A glutamate at the end of a helix marked this site on the bacterial competence protein ComFB. The starting antibody Fv wrapped a heavy-chain loop around it and also reached the target loop that follows.

Target sequence: MAQKKYEVAGVPLENIRNRNELRVIKLMPQVLAEHLDYHPSYLDIQDIYALTLNNLSPRYRQQGTIILSEPVRDAEIIRELRNSVNRVELAPTEREEG

Starting design: VH: QVQLVQSGAEVRKPGASVTVSCKTSGYTFTNYSIVWVRQAPGQGLEWMGVIGLLFGKIYFAQKFKGRVTLTRDTSTSTVFMELSSLRSDDTAIYYCARRPFTFDSPGSFHLIDFWGQGTLVTVSS VL: DIVMTQSPLSLPVTPGEAASISCRSSQSLLDSNRNNLLDWYLQKPGQSPQLLIYLASNRYTGVPHRFSGSGSGTEFTLKISRVEAEDVGVYYCMQSLKRLTFGQGTKVEIK

In silico complex, binder last:
Amino acid sequence: MAQKKYEVAGVPLENIRNRNELRVIKLMPQVLAEHLDYHPSYLDIQDIYALTLNNLSPRYRQQGTIILSEPVRDAEIIRELRNSVNRVELAPTEREEG
Amino acid sequence: QVQLVQSGAEVRKPGASVTVSCKTSGYTFTNYSIVWVRQAPGQGLEWMGVIGLLFGKIYFAQKFKGRVTLTRDTSTSTVFMELSSLRSDDTAIYYCARRPFTFDSPGSFHLIDFWGQGTLVTVSS
Amino acid sequence: DIVMTQSPLSLPVTPGEAASISCRSSQSLLDSNRNNLLDWYLQKPGQSPQLLIYLASNRYTGVPHRFSGSGSGTEFTLKISRVEAEDVGVYYCMQSLKRLTFGQGTKVEIK
């Protein structure tokens, strides 16, 4: 029997997502458009995405529930994207000690 | 459809200033930057500057530093280029153009994909 | 500044024949991803420029396959395999590695 990747004891977890994911994806092109001479690689884009999400307060949501915590503002997401772009531009492939 | 519509032709005397507008439509204004390029009569294309539309970050060609001002109005999706201290050799057609950031394999890059119709600025001596 | 030099500056062609335009940069246009940040534009008479080729060799959407780009580093070529009347105009290369710089243009005309 093949085991499903996002499941525990028959309970699916796939739809429990960090709500910041799609917002970061939507806002990243706007931030990158400001950087005339920056030409990120495929890996740089993945690094910017991951670094930005790691520096935002997480917003996981269970389907059908009311979330009482305030959503992360666009301005904060944009600020963290700018920080991540600047960081990755300076150290594109070896910024982490792995 | 993507459109960039520029203001009409202008005539100025040397020493004056001119402002060219570029109204955009058909896309999300802040997702792009706007590049300004000019073309003197019978001459080639010359890059003047670029403005990012989310933060207003600006880059200029060194030749125009101190004379070019780029601004935007997000509420009207319009970009403005002002050129000051005009000289007769500033007579040219001025173009705005859209510069998306594109996510194509194997990497990402900036691209100029749509151009305005051009605005003739004549500086008569 | 990166200087872009095109040759020839004028290129009369017979319809149906091939045309070739060279573009040379004063320094390599390879970025850290090994992409050549060199684009080609066509400006038809009385029109705004239009994008033909990006990253040295990729045709932009809707560009006919008779247009091809090649080259790397400091030397690039745009080829038109069979010139048509609608291909007349001025062709420009442009680098986008550091700021933006256009070549002088190559005027293609039917002779």

All structures and binding changes described here were computed, and none was checked by experiment. Numbering runs sequentially along each chain, not by an antibody scheme. Antibody residues are labelled heavy or light, and unlabelled ones, such as that glutamate, Glu34, are the target's.

## Candidate 1

Heavy p.Asn31Ser + light p.Asn36Ser replaced a CDR-H1 residue that hydrogen-bonded to Gln30 and a CDR-L1 residue without steady contact. The pair was predicted to boost binding and became the working design. Heavy Ser31 only grazed Gln30, while heavy Leu54 gained packing against Val31, a possible source of the benefit.

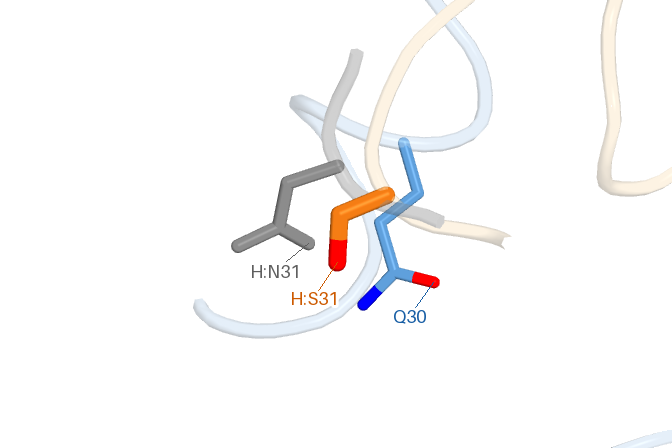
Heavy p.Asn31Ser beside Gln30, with the old side chain gray, the new one orange and the target blue. Here and below, any dashes link polar atoms that lie close in one sampled model; only those that persist from model to model count as bonds in the text.

## Candidate 2

In heavy p.Thr30Glu + heavy p.Leu53Val, the old residues lightly brushed Gln30 and Glu34, respectively. Binding was predicted to be unchanged, so the working design stayed. A backbone hydrogen bond to Glu34 appeared at heavy Val53 but vanished at heavy Gly56, perhaps an even trade.

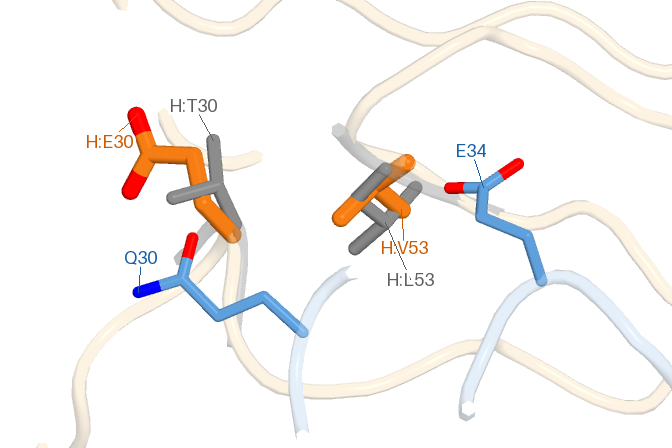
Heavy p.Leu53Val + heavy p.Thr30Glu with Gln30 and Glu34.

## Candidate 3

Heavy p.Ser31Tyr + heavy p.Phe55Ile changed the serine near Gln30 and a CDR-H2 ring lying against Val31, Glu34, Ile78 and Arg82. This candidate was expected to be a stronger binder and was adopted. Heavy Tyr31 packed against Gln30, and heavy Ile55 kept the backbone bond to Glu34 and most of the packing. The tyrosine's broad face may have covered the helix better.

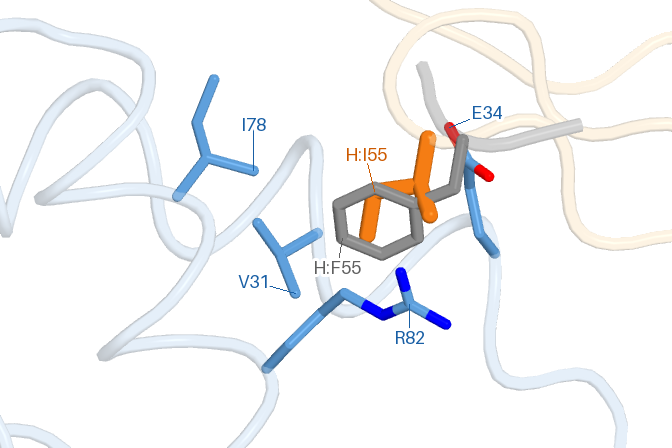
Heavy p.Phe55Ile among Val31, Glu34, Ile78 and Arg82.

## Candidate 4

Heavy p.Tyr31Leu + heavy p.Gly52Lys removed the ring on Gln30 and a glycine skimming Glu34. Predicted to be severely damaging, the pair was discarded. No reliable binding arrangement emerged. Despite its complementary charge, lysine may have been too bulky for the loop around Glu34.

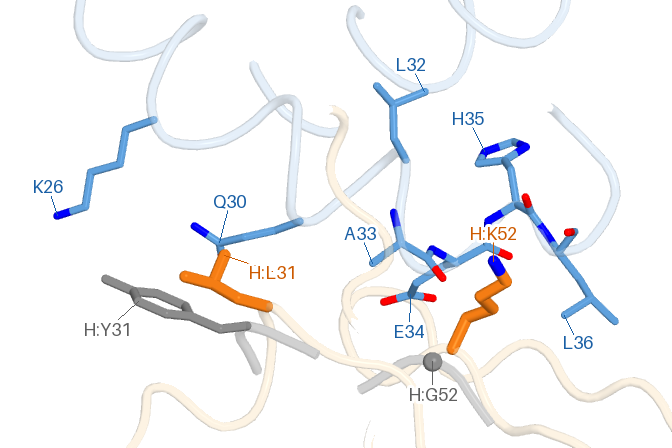
Heavy p.Gly52Lys + heavy p.Tyr31Leu, overlaid on the earlier pose, near Gln30, Ala33 and Glu34.

## Candidate 5

Next came heavy p.Tyr31His + heavy p.Ser33Gly + heavy p.Phe101Arg + light p.Arg99Leu. The old residues respectively touched Gln30, the Ala33 backbone, a nonpolar patch (Leu32, Ala33, Pro40) and Asp37. The set was predicted to diminish binding and was dropped. Heavy Arg101 turned to the Lys26 backbone, and light Leu99 could not keep the salt bridge to Asp37. Either the abandoned patch or the lost charge pair could have contributed.

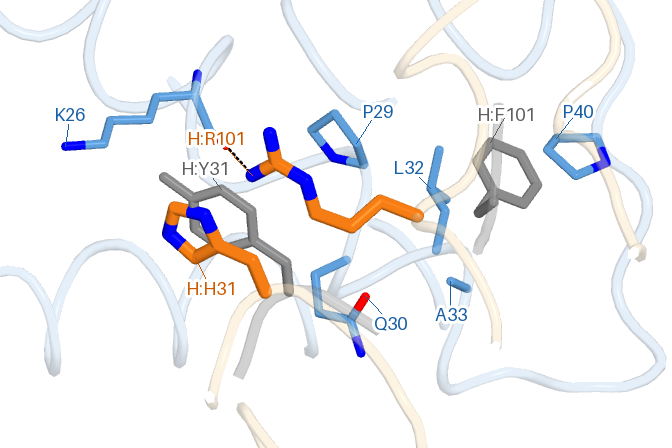
Heavy p.Phe101Arg + heavy p.Tyr31His near Lys26, Gln30, Leu32 and Pro40.

## Candidate 6

Heavy p.Gly56Phe + light p.Asp31Ser altered a glycine whose backbone bonded to Glu34 and an aspartate at the edge of His39. A weaker binder was expected, and the working design stood. The bond survived, but heavy Phe103 left Leu32. Glycine's backbone freedom may matter here, though the contacts gave no clear explanation.

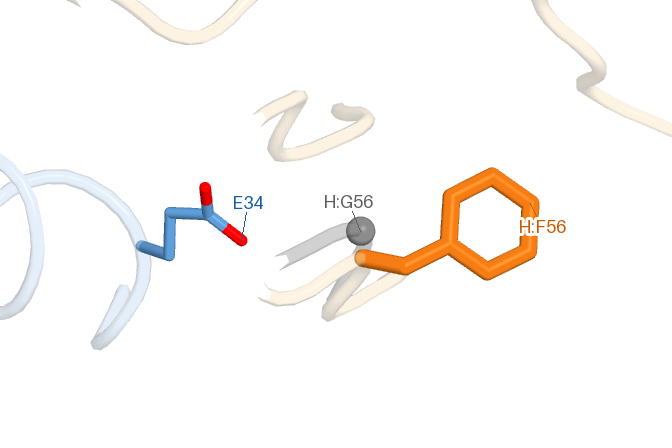
Heavy p.Gly56Phe beside Glu34.

## Candidate 7

Heavy p.Tyr31Leu + heavy p.Val50Glu + light p.Arg99Asn + light p.Leu100Asn replaced residues touching Gln30, Leu36, Asp37 and nothing steadily, in that order. They were predicted to diminish binding sharply and were rejected. The complex could not be modelled with confidence. Placing a charge against nonpolar Leu36 was one plausible cost.

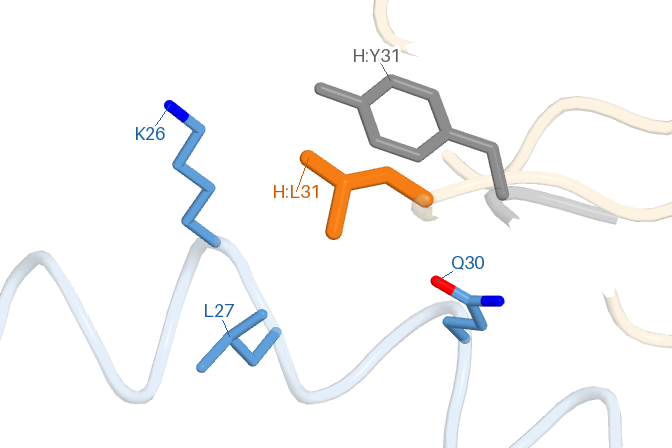
Heavy p.Tyr31Leu near Lys26, Leu27 and Gln30.

## Candidate 8

Heavy p.His110Tyr + light p.Asp31Lys + light p.Ser96Gln + light p.Leu97His changed a CDR-H3 residue resting on Ala33 and light residues around His39. The combination was predicted to be advantageous and was carried forward. Heavy Tyr110 had no steady contact in this model, but heavy Arg99 engaged Leu36, and the CDR-L3 backbone bonds to His39 persisted. Swapping an acid for a base near Asp37 may have helped.

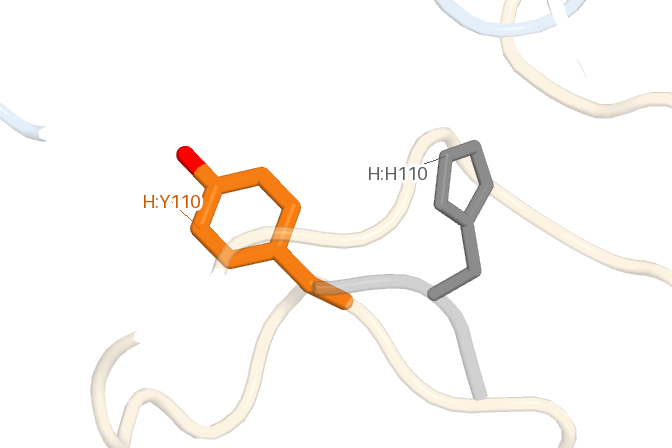
Heavy p.His110Tyr, with the old binder overlaid on the new pose and no target residue close enough to draw.

## Candidate 9

Heavy p.Tyr31Ser + heavy p.Phe103Leu removed two rings, one then touching Lys26, Pro29 and Gln30, the other Pro40, Ser41, Tyr42 and Ile45. The candidate was expected to be a weaker binder and was set aside. Heavy Ser31 made only glancing contact and heavy Leu103 no steady contact, suggesting that smaller side chains could not span these surfaces.

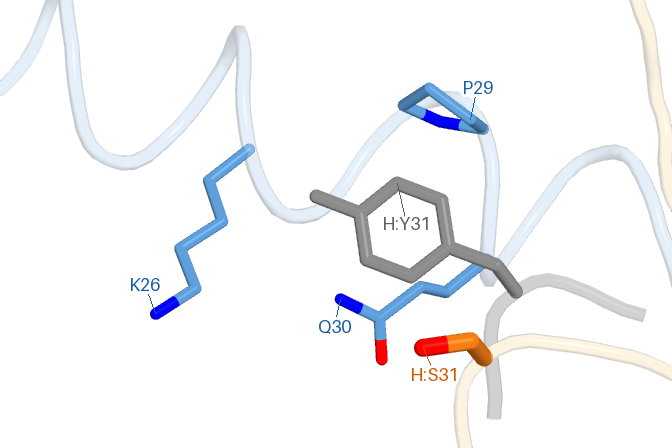
Heavy p.Tyr31Ser near Lys26, Pro29 and Gln30.

## Candidate 10

Heavy p.Pro100Arg + light p.Leu30Val involved a CDR-H3 proline just reaching Ala33 and a CDR-L1 leucine without steady contact. Predicted to boost binding, they entered the working design. Neither new residue held the target, so any effect was probably indirect, perhaps through loop shape. Heavy Tyr59 gained packing against Glu34 and His35.

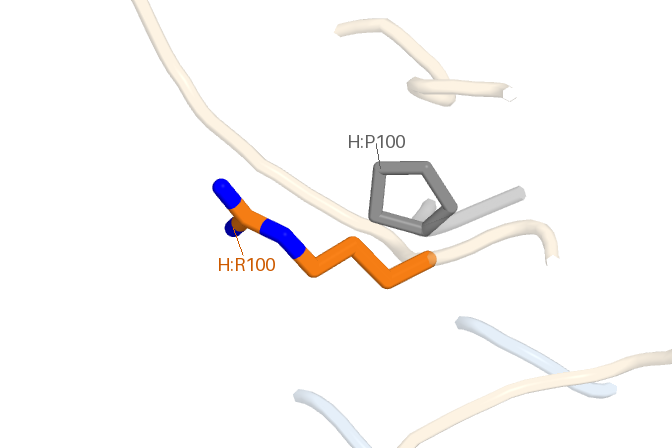
Heavy p.Pro100Arg, with no target residue close enough to draw.

## Candidate 11

In heavy p.Leu54Gln + light p.Asn33Ser + light p.His97Leu + light p.Leu100Asn, the first residue had rested on Gln30, Val31 and Ile78, and the second on Ser41. The others had only skirted the target loop. The set was predicted to be damaging and was not kept. Heavy Gln54 lost Val31 and light Ser33 lost Ser41. A polar amide probably suited the greasy Val31 and Ile78 surface poorly.

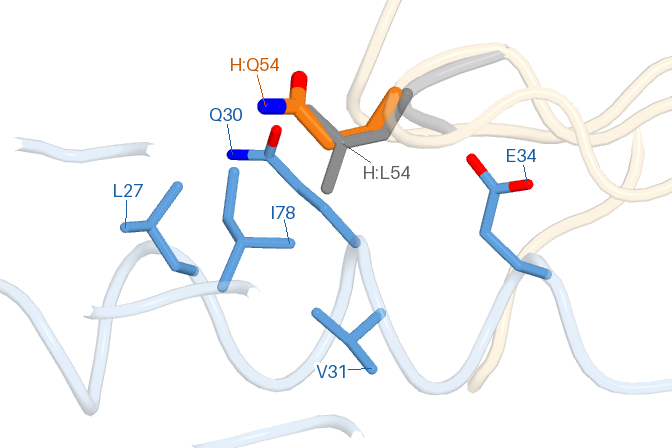
Heavy p.Leu54Gln near Gln30, Val31, Glu34 and Ile78.

## Candidate 12

Heavy p.Tyr31Trp + heavy p.Tyr59Thr replaced the ring on Gln30 and another spanning Glu34, His35 and Leu36. The pair was predicted to be tolerated, without displacing the working design. Heavy Trp31 still covered Gln30. Heavy Thr59 retained only Leu36, but heavy Val50 and light Leu100 closed on that leucine, possibly compensating.

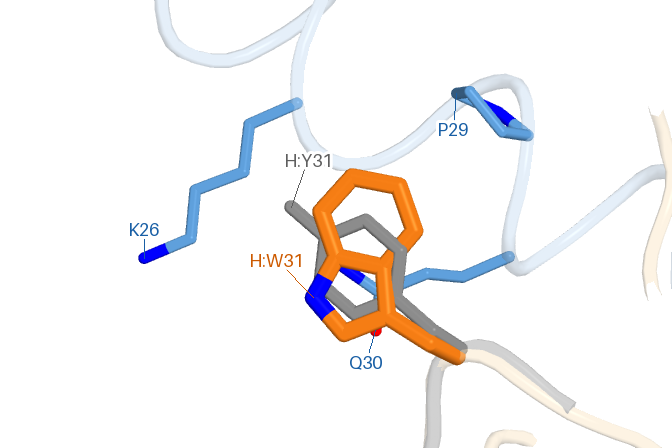
Heavy p.Tyr31Trp near Lys26, Pro29 and Gln30.

## Candidate 13

Heavy p.Tyr59Asp + heavy p.Tyr110Pro changed that same CDR-H2 tyrosine and one that by now bonded to the Leu32 and Tyr38 backbones and packed against Tyr38 and His39. A much weaker binder was expected, and the pair was discarded. Heavy Asp59 kept only Leu36, and heavy Pro110 lost contact. Since threonine had been tolerated at heavy 59, the likelier causes were the proline or an acid near Glu34 and Asp37.

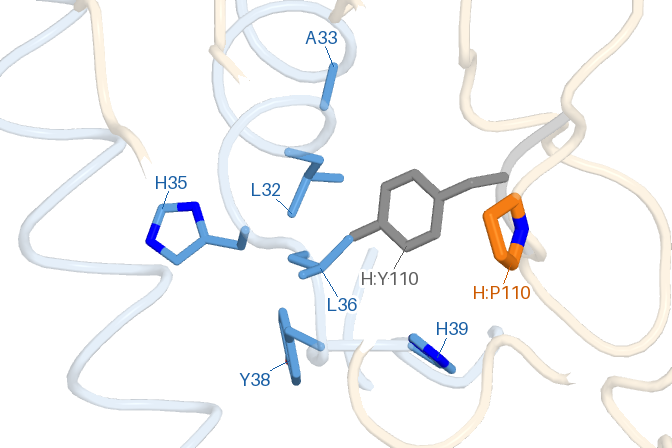
Heavy p.Tyr110Pro near Leu32, Tyr38 and His39.

## Candidate 14

With heavy p.Lys57Arg + light p.His97Arg, arginines replaced a lysine backbone-bonded to Glu34 and a histidine grazing Asp37 and His39. No change in binding was predicted, and the working design remained. Heavy Arg57 added contacts with Glu34 but approached Arg82, whose like charge may have cancelled the gain.

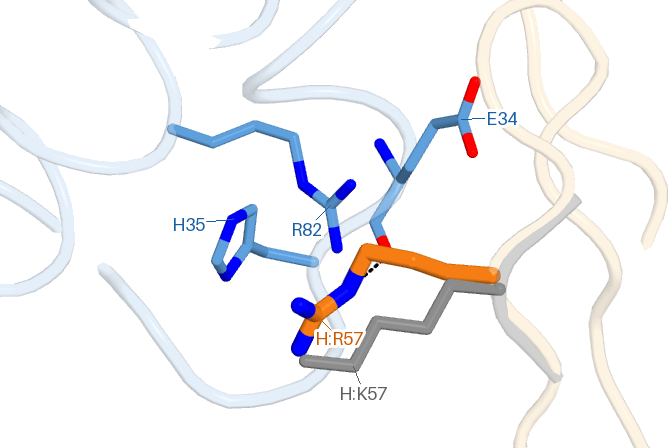
Heavy p.Lys57Arg with Glu34, His35 and Arg82.

## Candidate 15

Heavy p.Tyr31Trp + heavy p.Lys57Arg + heavy p.Phe103Pro + heavy p.Tyr110Phe altered contacts with Gln30, Glu34, the Tyr42 and Ile45 patch, and the Leu32 and Tyr38 backbones, respectively. The set was predicted to be highly damaging and was rejected. Heavy Pro103 lost its patch, and heavy Phe110, lacking a hydroxyl, packed without hydrogen bonding. These were the likelier causes, as the other substitutions had appeared in tolerated candidates.

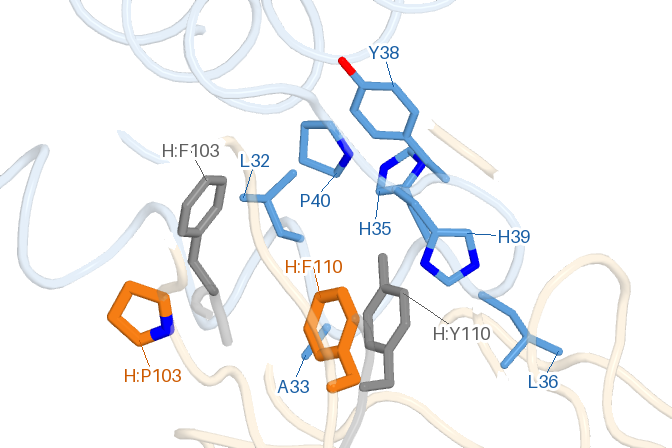
Heavy p.Tyr110Phe + heavy p.Phe103Pro near Leu32, Tyr38, His39 and Pro40.

## Candidate 16

Heavy p.Arg99Leu + light p.Leu37Pro removed an arginine bonded to the Ala33, His35 and Leu36 backbones and a leucine lying against His39. They were predicted to diminish binding and were dropped. Both new residues made only marginal contact. Leucine's side chain cannot donate hydrogen bonds to backbone carbonyls, which probably contributed.

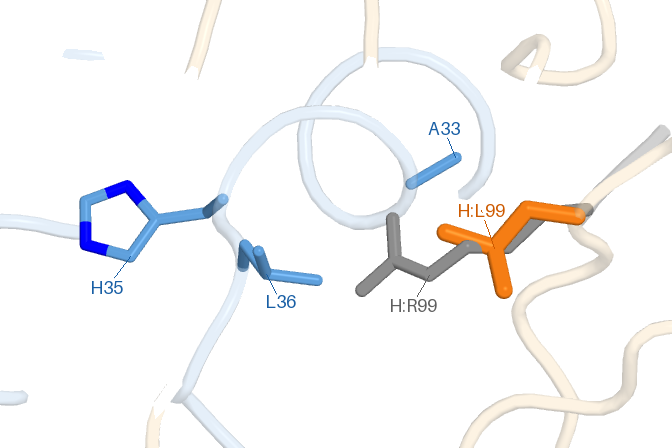
Heavy p.Arg99Leu near Ala33, His35 and Leu36.

## The resulting design

Candidate 10 was the best overall, with a confidently modelled interface, and was expected to be a much stronger binder than the start. It carried heavy Tyr31, Ile55, Arg100 and Tyr110, and light Val30, Lys31, Ser36, Gln96 and His97.

Final design: VH: QVQLVQSGAEVRKPGASVTVSCKTSGYTFTYYSIVWVRQAPGQGLEWMGVIGLLIGKIYFAQKFKGRVTLTRDTSTSTVFMELSSLRSDDTAIYYCARRRFTFDSPGSFYLIDFWGQGTLVTVSS VL: DIVMTQSPLSLPVTPGEAASISCRSSQSLVKSNRNSLLDWYLQKPGQSPQLLIYLASNRYTGVPHRFSGSGSGTEFTLKISRVEAEDVGVYYCMQQHKRLTFGQGTKVEIK

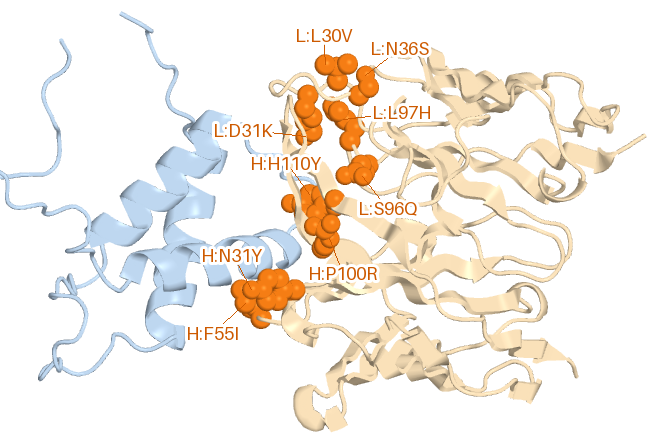
The final complex, with the target pale blue, the binder pale orange and changed side chains as orange spheres.

## What the target wanted

Substitutions always came in groups, so preferences at single positions remain inferences. The predictions favored a CDR-H2 backbone cradling Glu34, with glycines at heavy 52 and 56 and nonpolar heavy 54 and 55 against Val31 and Ile78. They favored a large aromatic at heavy 31 over Gln30, and phenylalanines at heavy 101 and 103 on the surface formed by Leu32, Pro40, Tyr42 and Ile45. The exposed backbone from Leu32 to Tyr38 suited hydrogen-bond donors, heavy Arg99 and Tyr110, while Asp37 suited basic neighbors at light 31 and 99.

The predictions disfavored bulk in place of the CDR-H2 glycines, acids beside Leu36, polar groups on the nonpolar patches, and prolines replacing side chains that held the target.